# Shaping a nanobody against an 8-oxo-dGTP diphosphatase

The surface in question, on an 8-oxo-dGTP diphosphatase from Desulfovibrionaceae, is made of several strands, neighboring loops and a short stretch of helix. It offers hydrophobic, polar and charged groups to the binder, a 120-residue nanobody. All structures and binding effects described here are computed rather than measured.

Target: MLHHNEYTNPLNVVCGILWRNERFLATQRPVNQSHAGYWEFPGGKVELGETLHIALKRELKEELGTTIFSPTFYCKINHNYGVTPLLIHFFQITVFEGEPTPLEGQTLSWITPKEANNLQFLEADKFLLQQLQQR

Starting nanobody: QVQLQESGGGLVQAGGSLRLSCAASGRPSSLLQMAWFRQTPGKEREFVAAISWYTTNTLYADSVKGRLTISRGNAKNTVSLQMNVLKPDDTAVYYCAADADIRSDDYDYWGQGTQVTVSS

Folding the sequences together gives this model.
């Protein structure tokens, strides 16, 4: 019941930064989801029993039909939403097979970090965008 | 989509107890956390308590600490708010809210509310 005992397990999330030259893949939520029209990075929750890499491969295959290789860790972001702390792991991916296809009704766009300023991204992704713009 | 339905409100004398319940339907497997808020006419909606769907974490407003307890209900996809030692100041419409968006920091879904009235 005390405040300092409220964070026993963070929820792990993985996201992929797929690079094609100087552009990364951004996905836009379809009209039938919460925050419709917002842009984000492909990814999702790490399921019980999965490693981060297994979850990343599963999410990108499910969402885009893409098989990824040799993802490299980029950064980890803590984001606390009320009572559910999130730990978001971003991986860079430069080697993949299968052209990304919007398998969940999303819109896909290959954009530079600077171009991302013209799009409305989810709040949780804004810190990552700032990091990408500094490299 | 997630739909929320509150129940258990009513009239109670000061010092009494009530148990509110909220059932989530639709796609409740996507939930991150659920919360109770309350509102009196002319005031902003006030946070009461929250519980994480995936951890044991709970959070309470200072005004209700020690008197109100949020928990997972016996039925799947339900949460309860046990309200003890009720005061007239606890009179409000109580709303159930849910956050289902993994990278959003807003509560996306709201119930219609249930009235709690505490008489002196």
């Amino acid at each position: 019941m005390l405040h300092h005992n409220e964070y026993t397990n963070p929820l792990n999330v993985v996201c992929g930064i797929l690079w094609r030259n100087e552009r990364f893949l951004a996905t836009q939520r379809p009209v039938n989801q919460s925050h419709a029209g917002y842009w984000e990075f492909p990814g999702g929750k790490v399921e019980l029993g999965e490693t981060l890499h297994i979850a990343l491969k599963r999410e990108l295959k499910e969402e885009l039909g893409t098989t990824i290789f040799s993802p490299t860790f980029y950064c980890k972001i803590n984001h606390n939403y009320g009572v559910t702390p999130l730990l978001i792991h971003f991986f860079q991916i430069t080697v993949f097979e299968g052209e990304p296809t919007p398998l969940e009704g999303q819109t896909l766009s290959w954009i530079t970090p600077k171009e991302a300023n013209n799009l409305q991204f989810l709040e949780a992704d804004k810190f990552l965008l700032q990091q990408l713009q500094q490299r | 989509q997630v739909q929320l339905q509150e129940s258990g409100g009513g009239l109670v004398q000061a010092g009494g107890s009530l148990r509110l319940s909220c059932a989530a339907s639709g796609r409740p497997s996507s939930l991150l956390q659920m919360a109770w808020f309350r509102q009196t006419p002319g005031k902003e909606r006030e946070f009461v308590a929250a519980i994480s769907w995936y951890t044991t974490n709970t959070l309470y407003a200072d005004s209700v600490k020690g008197r109100l307890t949020i928990s997972r209900g016996n039925a799947k996809n339900t949460v309860s708010l046990q309200m003890n030692v009720l005061k007239p100041d606890d009179t409000a419409v109580y709303y159930c809210a849910a956050d289902a968006d993994i990278r959003s920091d807003d509560y996306d879904y709201w119930g219609q509310g249930t009235q709690v009235t505490v008489s002196s």

Numbering runs sequentially along each chain, without an antibody numbering scheme. Each round alters the nanobody's best design so far, called the parent.

## Round 1

The starting nanobody has no reliable pose, so its contacts are unknown. What follows from Q33L in CDR1 and S52Y in CDR2?

The modelled interface deteriorates, and the parent stays. Placement remains uncertain with these more hydrophobic side chains, leaving no contacts to explain the result.

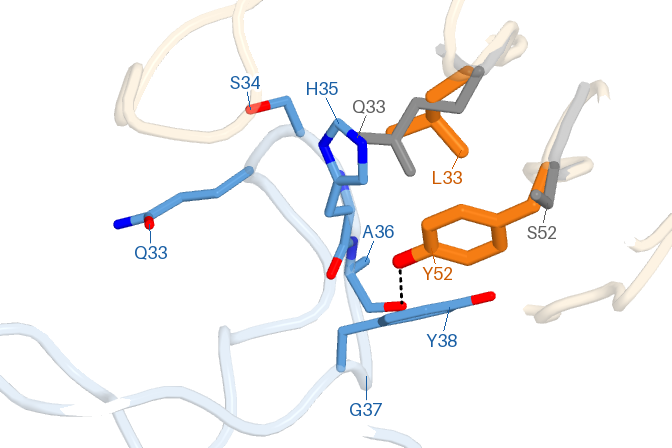
Q33L and S52Y near target Q33–Y38, with the old binder laid onto the new pose, old side chains gray, new ones orange and target residues blue. In every panel, a dashed line is a polar contact in that particular model; the text goes by what most predictions agree on, which may be fewer bonds.

## Round 2

How do Q33H and the CDR2 changes T56L and N57I fare, again with no known contacts to replace?

They are computed to be unfavorable and are dropped. The pose is still unresolved, so the cause is unclear.

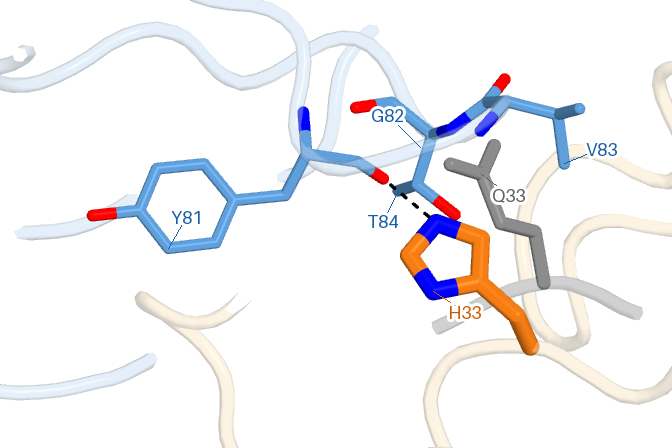
Q33H beside target Y81–T84.

## Round 3

From the same unplaced parent, what do Q33D, T56D and the CDR3 change S104V do?

The modelled interface improves, and all three carry forward. A pose emerges: D33 lies against target V83 and hydrogen-bonds to its backbone and to T84. V104 meets target H35, while D56 only grazes target N5. Aspartate plausibly anchors the loop by accepting hydrogen bonds, though its contribution is not isolated.

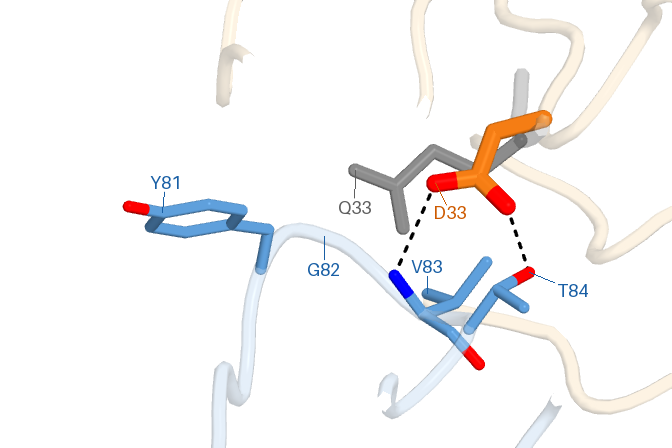
Q33D beside target Y81–T84.

## Round 4

Binder S29 hydrogen-bonds through its backbone to target K45, D33 holds target V83 and T84, and I51 brushes V83. What about S29T, D33S and I51Y?

This set is expected to reduce affinity greatly and is discarded. The pose becomes uncertain. Serine may be too short to replace aspartate, or tyrosine may crowd CDR2.

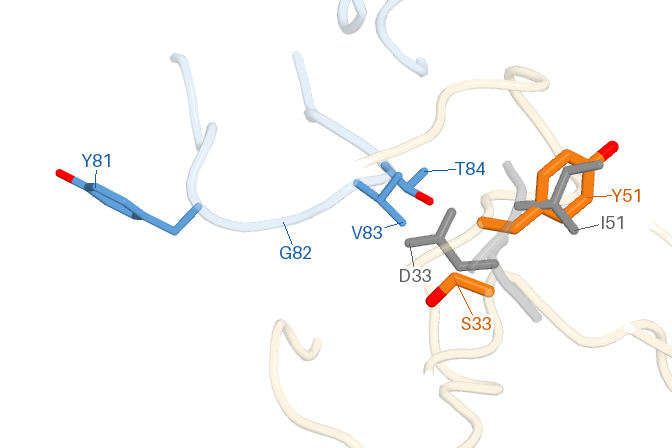
D33S and I51Y near target Y81–T84.

## Round 5

Binder L31 and N57 lightly touch target K45 and V83, respectively. R103 forms salt bridges with target E40 and D125 and rests against L122. What happens with L31R, N57E and R103E?

The modelled interface deteriorates sharply, so the parent stands. No dependable pose survives. Repulsion between E103 and the target's acids is a likely contributor.

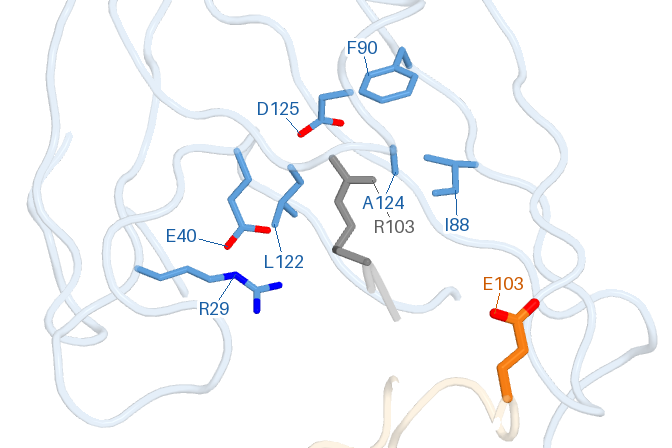
R103E near target E40, L122 and D125, with the variant laid onto the earlier design's pose.

## Round 6

In CDR3, I102 contacts target V13, G44 and K45, and D105 contacts target Y81. How does I102V with D105Y compare?

The pair is computed to be strongly favorable and enters the parent. V102 keeps only V13, while Y105 covers Y81 and G82. Binder N57 gains a hydrogen bond to the target V83 backbone, and R103 reaches target C15, although contacts with target N32 and S34 disappear. An aromatic ring probably suits Y81 better than a carboxylate, but either change could drive the gain.

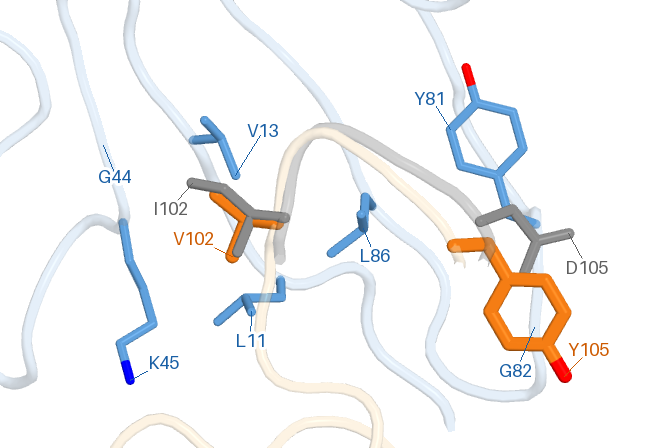
I102V and D105Y with target V13, K45, Y81 and G82.

## Round 7

Binder L31 now has no persistent target contact. Does L31I matter?

It is expected to enhance affinity and is kept. I31 makes no lasting contact either, although binder D108 regains target S34. The contacts explain little, and an effect on CDR1 shape is only a possibility.

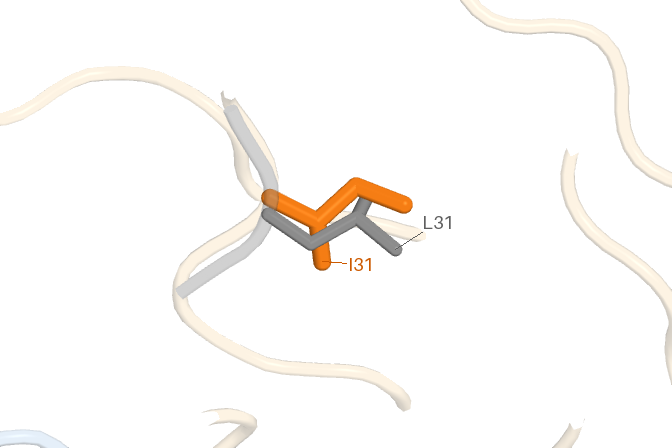
L31I, with no target residue close enough to draw.

## Round 8

Binder R103 pairs with target E40 and D125, touches C15 and L122, and hydrogen-bonds to the F41 backbone. Y105 covers target Y81 and G82. What do R103K and Y105P bring?

The pair is computed to be highly unfavorable and is set aside. K103 retains the salt bridges and L122 and adds A124, but loses C15 and F41. P105 loses G82. Charge alone may not replace arginine's broad guanidinium group, and proline may also distort the loop.

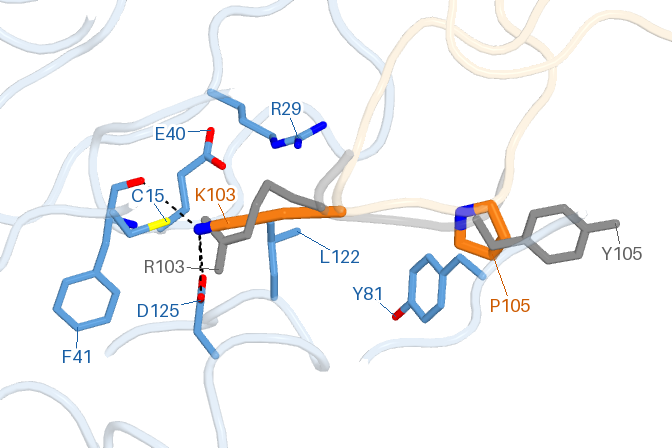
R103K and Y105P with target C15, E40, Y81 and D125.

## Round 9

Binder L32 touches target L86 and makes a backbone hydrogen bond to T84. D108 contacts and hydrogen-bonds to target S34. What is the effect of L32V and D108Q?

The modelled interface improves, and both join the parent. V32 keeps the backbone bond and leans on T84 instead of L86. Q108 touches S34 without the hydrogen bond. The shorter valine may seat CDR1 more snugly, though the two effects cannot be separated.

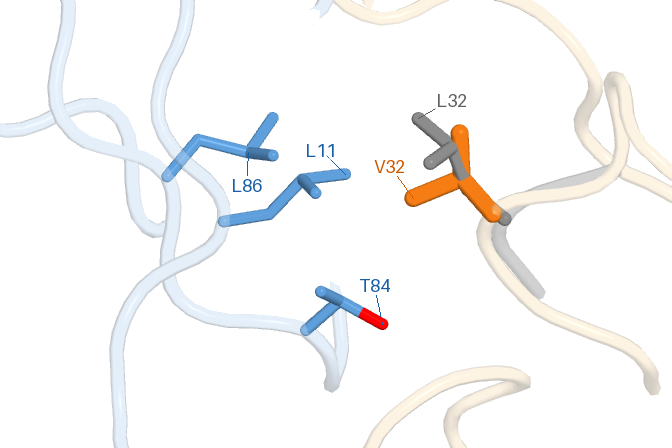
L32V with target L11, T84 and L86.

## Round 10

Binder Y54 touches target L11 and hydrogen-bonds to K45. R103 bridges target E40 and D125, and Y105 covers Y81 and G82. How do Y54W, R103Y and Y105M perform?

A large reduction in affinity is expected, and none is retained. W54 loses the K45 bond, while M105 preserves its position's contacts. Y103 adds target V13 and a hydrogen bond to the G44 backbone but forfeits the salt bridges, probably leaving the acids poorly compensated.

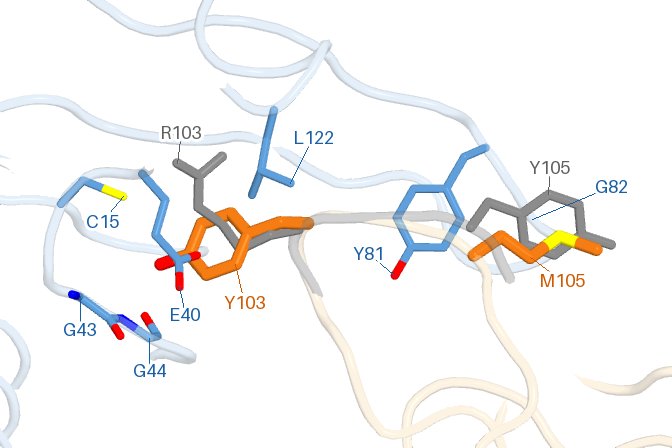
R103Y and Y105M with target C15, E40, G44 and Y81.

## Round 11

Binder V102 rests on target V13, R103 engages E40 and D125, and Y105 spans Y81 and G82. What comes of V102P, R103K and Y105D?

The modelled interface deteriorates markedly, leaving the parent in place. P102 adds target K45 and L86, and K103 keeps the salt bridges. However, D105 loses G82, and D33 loses its bonds to the target backbone. Reshaping CDR3 may disturb the distant CDR1 anchor.

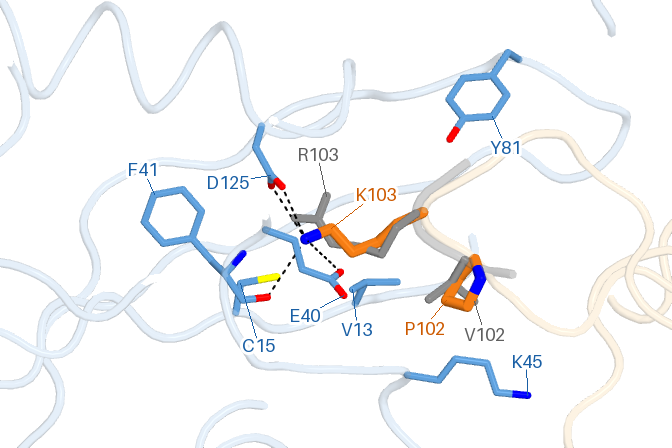
R103K and V102P with target V13, E40, K45 and D125.

## Round 12

Binder Y54 contacts target L11 and K45, while T58 skims target V83. What about Y54Q with T58V?

The combination is computed to be unfavorable and is dropped. Q54 still touches L11, and V58 only brushes target H4 and V83. Like tryptophan, glutamine misses the K45 hydrogen bond, suggesting that tyrosine's hydroxyl is usefully placed.

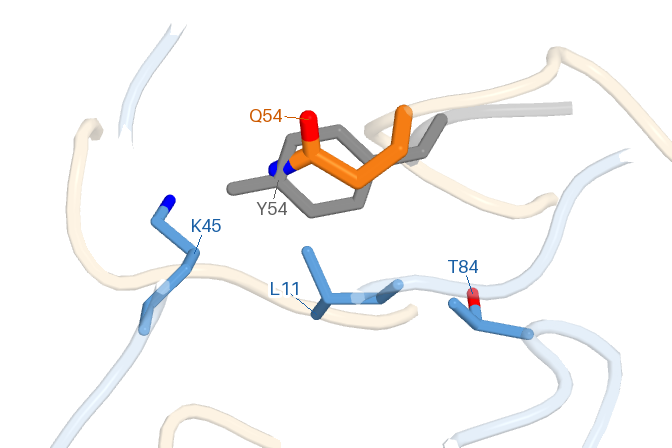
Y54Q with target L11, K45 and T84.

## Round 13

Binder D101 forms a salt bridge with target R29. What does D101W do?

This change is expected to reduce affinity substantially, so aspartate stays. W101 lies against R29 without pairing its charge, and D33 loses its bond to the target T84 backbone. New contacts elsewhere with target T8 and I88 apparently cannot compensate.

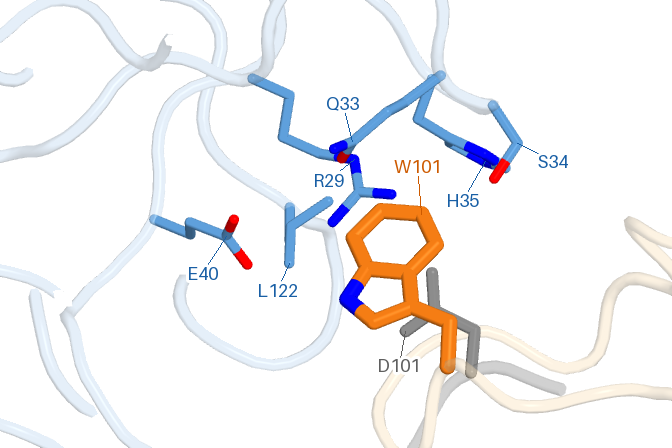
D101W with target R29, S34, H35 and E40.

## Round 14

Binder D56 has no stable target partner, and V102 sits on target V13. How do D56E and V102A fare?

They are computed to be very unfavorable and are not kept. E56 remains unengaged, while A102 trades V13 for K45. Binder D33 and N57 lose bonds to the target backbone. Alanine is probably too small to cover V13.

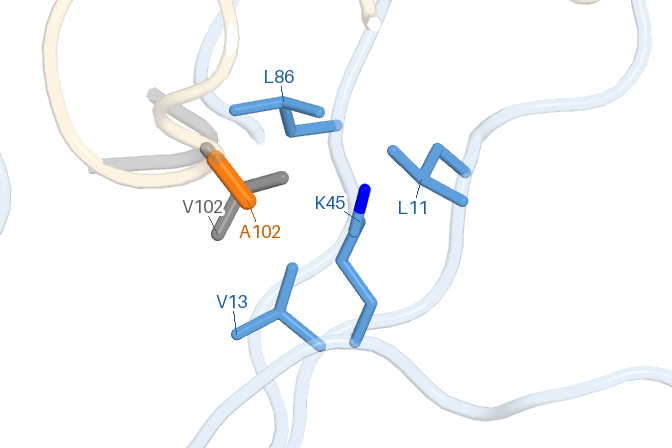
V102A with target L11, V13, K45 and L86.

## Round 15

The backbone of binder S29 bonds to target K45. S52 nestles against target V83 and T84, hydrogen-bonding to the latter. What follows from S29N and S52W?

The modelled interface deteriorates severely, and the parent remains. The nanobody can no longer be placed reliably. Tryptophan may not fit where serine did, consistent with the tyrosine in round 1, though neither was tried alone.

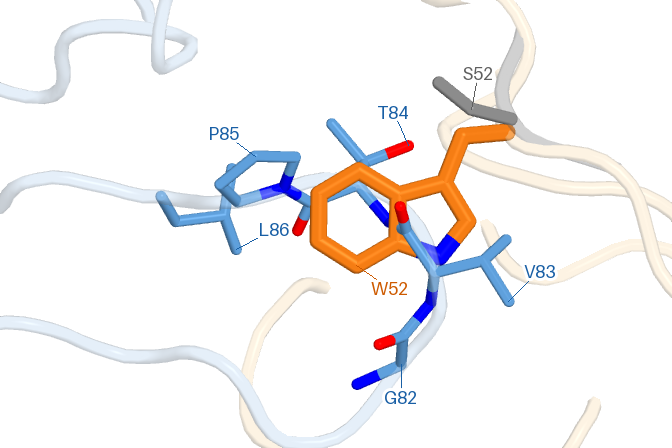
S52W near target G82–L86, with the variant laid onto the earlier design's pose.

## Round 16

Binder V102 contacts target V13. What happens with V102D alone?

It is computed to be strongly unfavorable, so valine stays. D102 touches V13 and K45 and hydrogen-bonds to the K45 backbone, while binder A50 and L59 lose target V83. Stripping water from a carboxylate beside hydrophobic V13 likely costs more than the new bond returns.

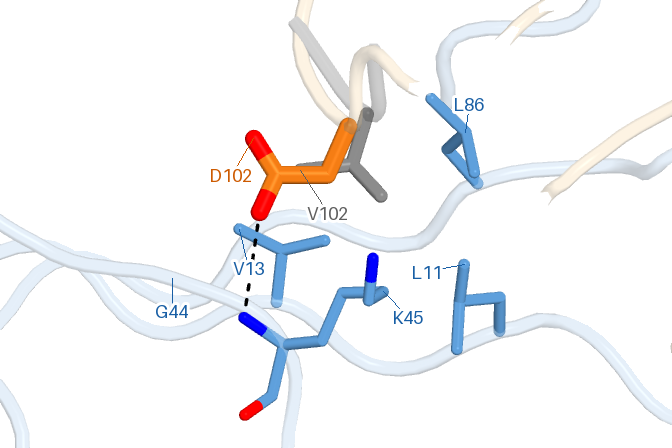
V102D with target V13, G44 and K45.

## Round 17

Binder A50, in CDR2, lies against target V83. How does A50P compare?

Expected affinity falls steeply, and the change is discarded. The pose shifts, P50 finds no lasting partner, and D33 loses its contact with V83 and its bond to the T84 backbone. Proline's rigid ring and missing amide hydrogen may distort the base of CDR2.

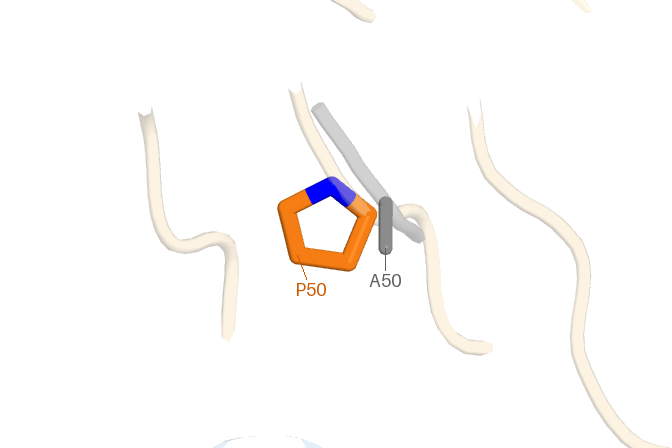
A50P, with the old binder laid onto the new pose and no target residue close enough to draw.

## Round 18

Binder S29 makes a backbone hydrogen bond to target K45, and L59 rests against target V83. What do S29R and L59S achieve?

The modelled interface is essentially unchanged, and the parent is kept. Binder R29 preserves the backbone bond and adds a salt bridge to target E47, while S59 only grazes V83. The gain and loss may cancel, or both may be minor.

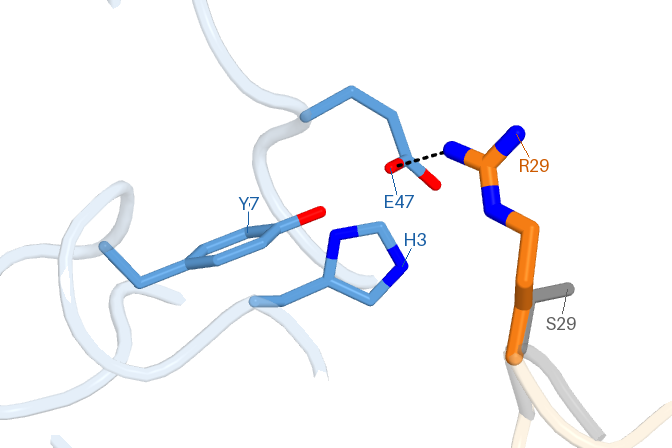
S29R with target H3, Y7 and E47.

## What the target wants

The best design comes from round 9 and carries L31I, L32V, Q33D, T56D, I102V, S104V, D105Y and D108Q. It has a confidently modelled interface and is predicted to bind far better than the start.

Final nanobody: QVQLQESGGGLVQAGGSLRLSCAASGRPSSIVDMAWFRQTPGKEREFVAAISWYTDNTLYADSVKGRLTISRGNAKNTVSLQMNVLKPDDTAVYYCAADADVRVYDYQYWGQGTQVTVSS

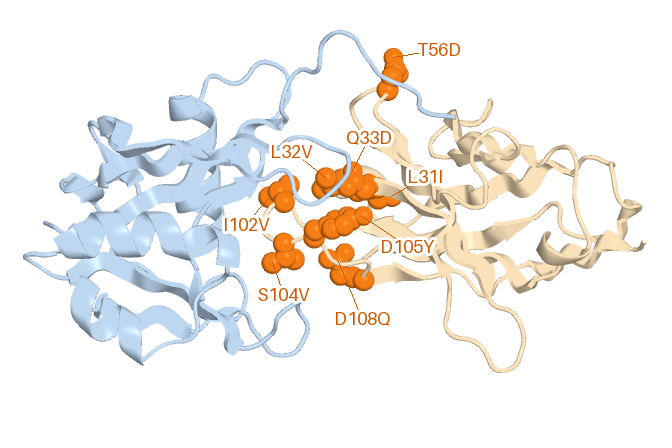
The final complex, with the target pale blue, the binder pale orange and side chains that differ from the start as orange spheres.

Around target V83 and T84, the predictions favor compact residues and well-placed hydrogen bonds from binder V32, D33, A50, S52 and N57. Beside them, Y54 links target L11 and K45.

In CDR3, they favor aspartate at 101 for target R29, valine at 102 for V13, and arginine at 103 for E40 and D125. V104 covers target H35 and L122, and Y105 covers Y81 and G82. Many of these preferences rest on combined changes.

The clearest things to avoid, each computed in isolation, are proline at binder position 50, tryptophan at 101 and aspartate at 102. Bulk at 52 and replacement of R103 also look costly. Extra contacts bring no predicted benefit in these rounds when they come at the expense of the salt bridges or the hold on the target's V83–T84 loop.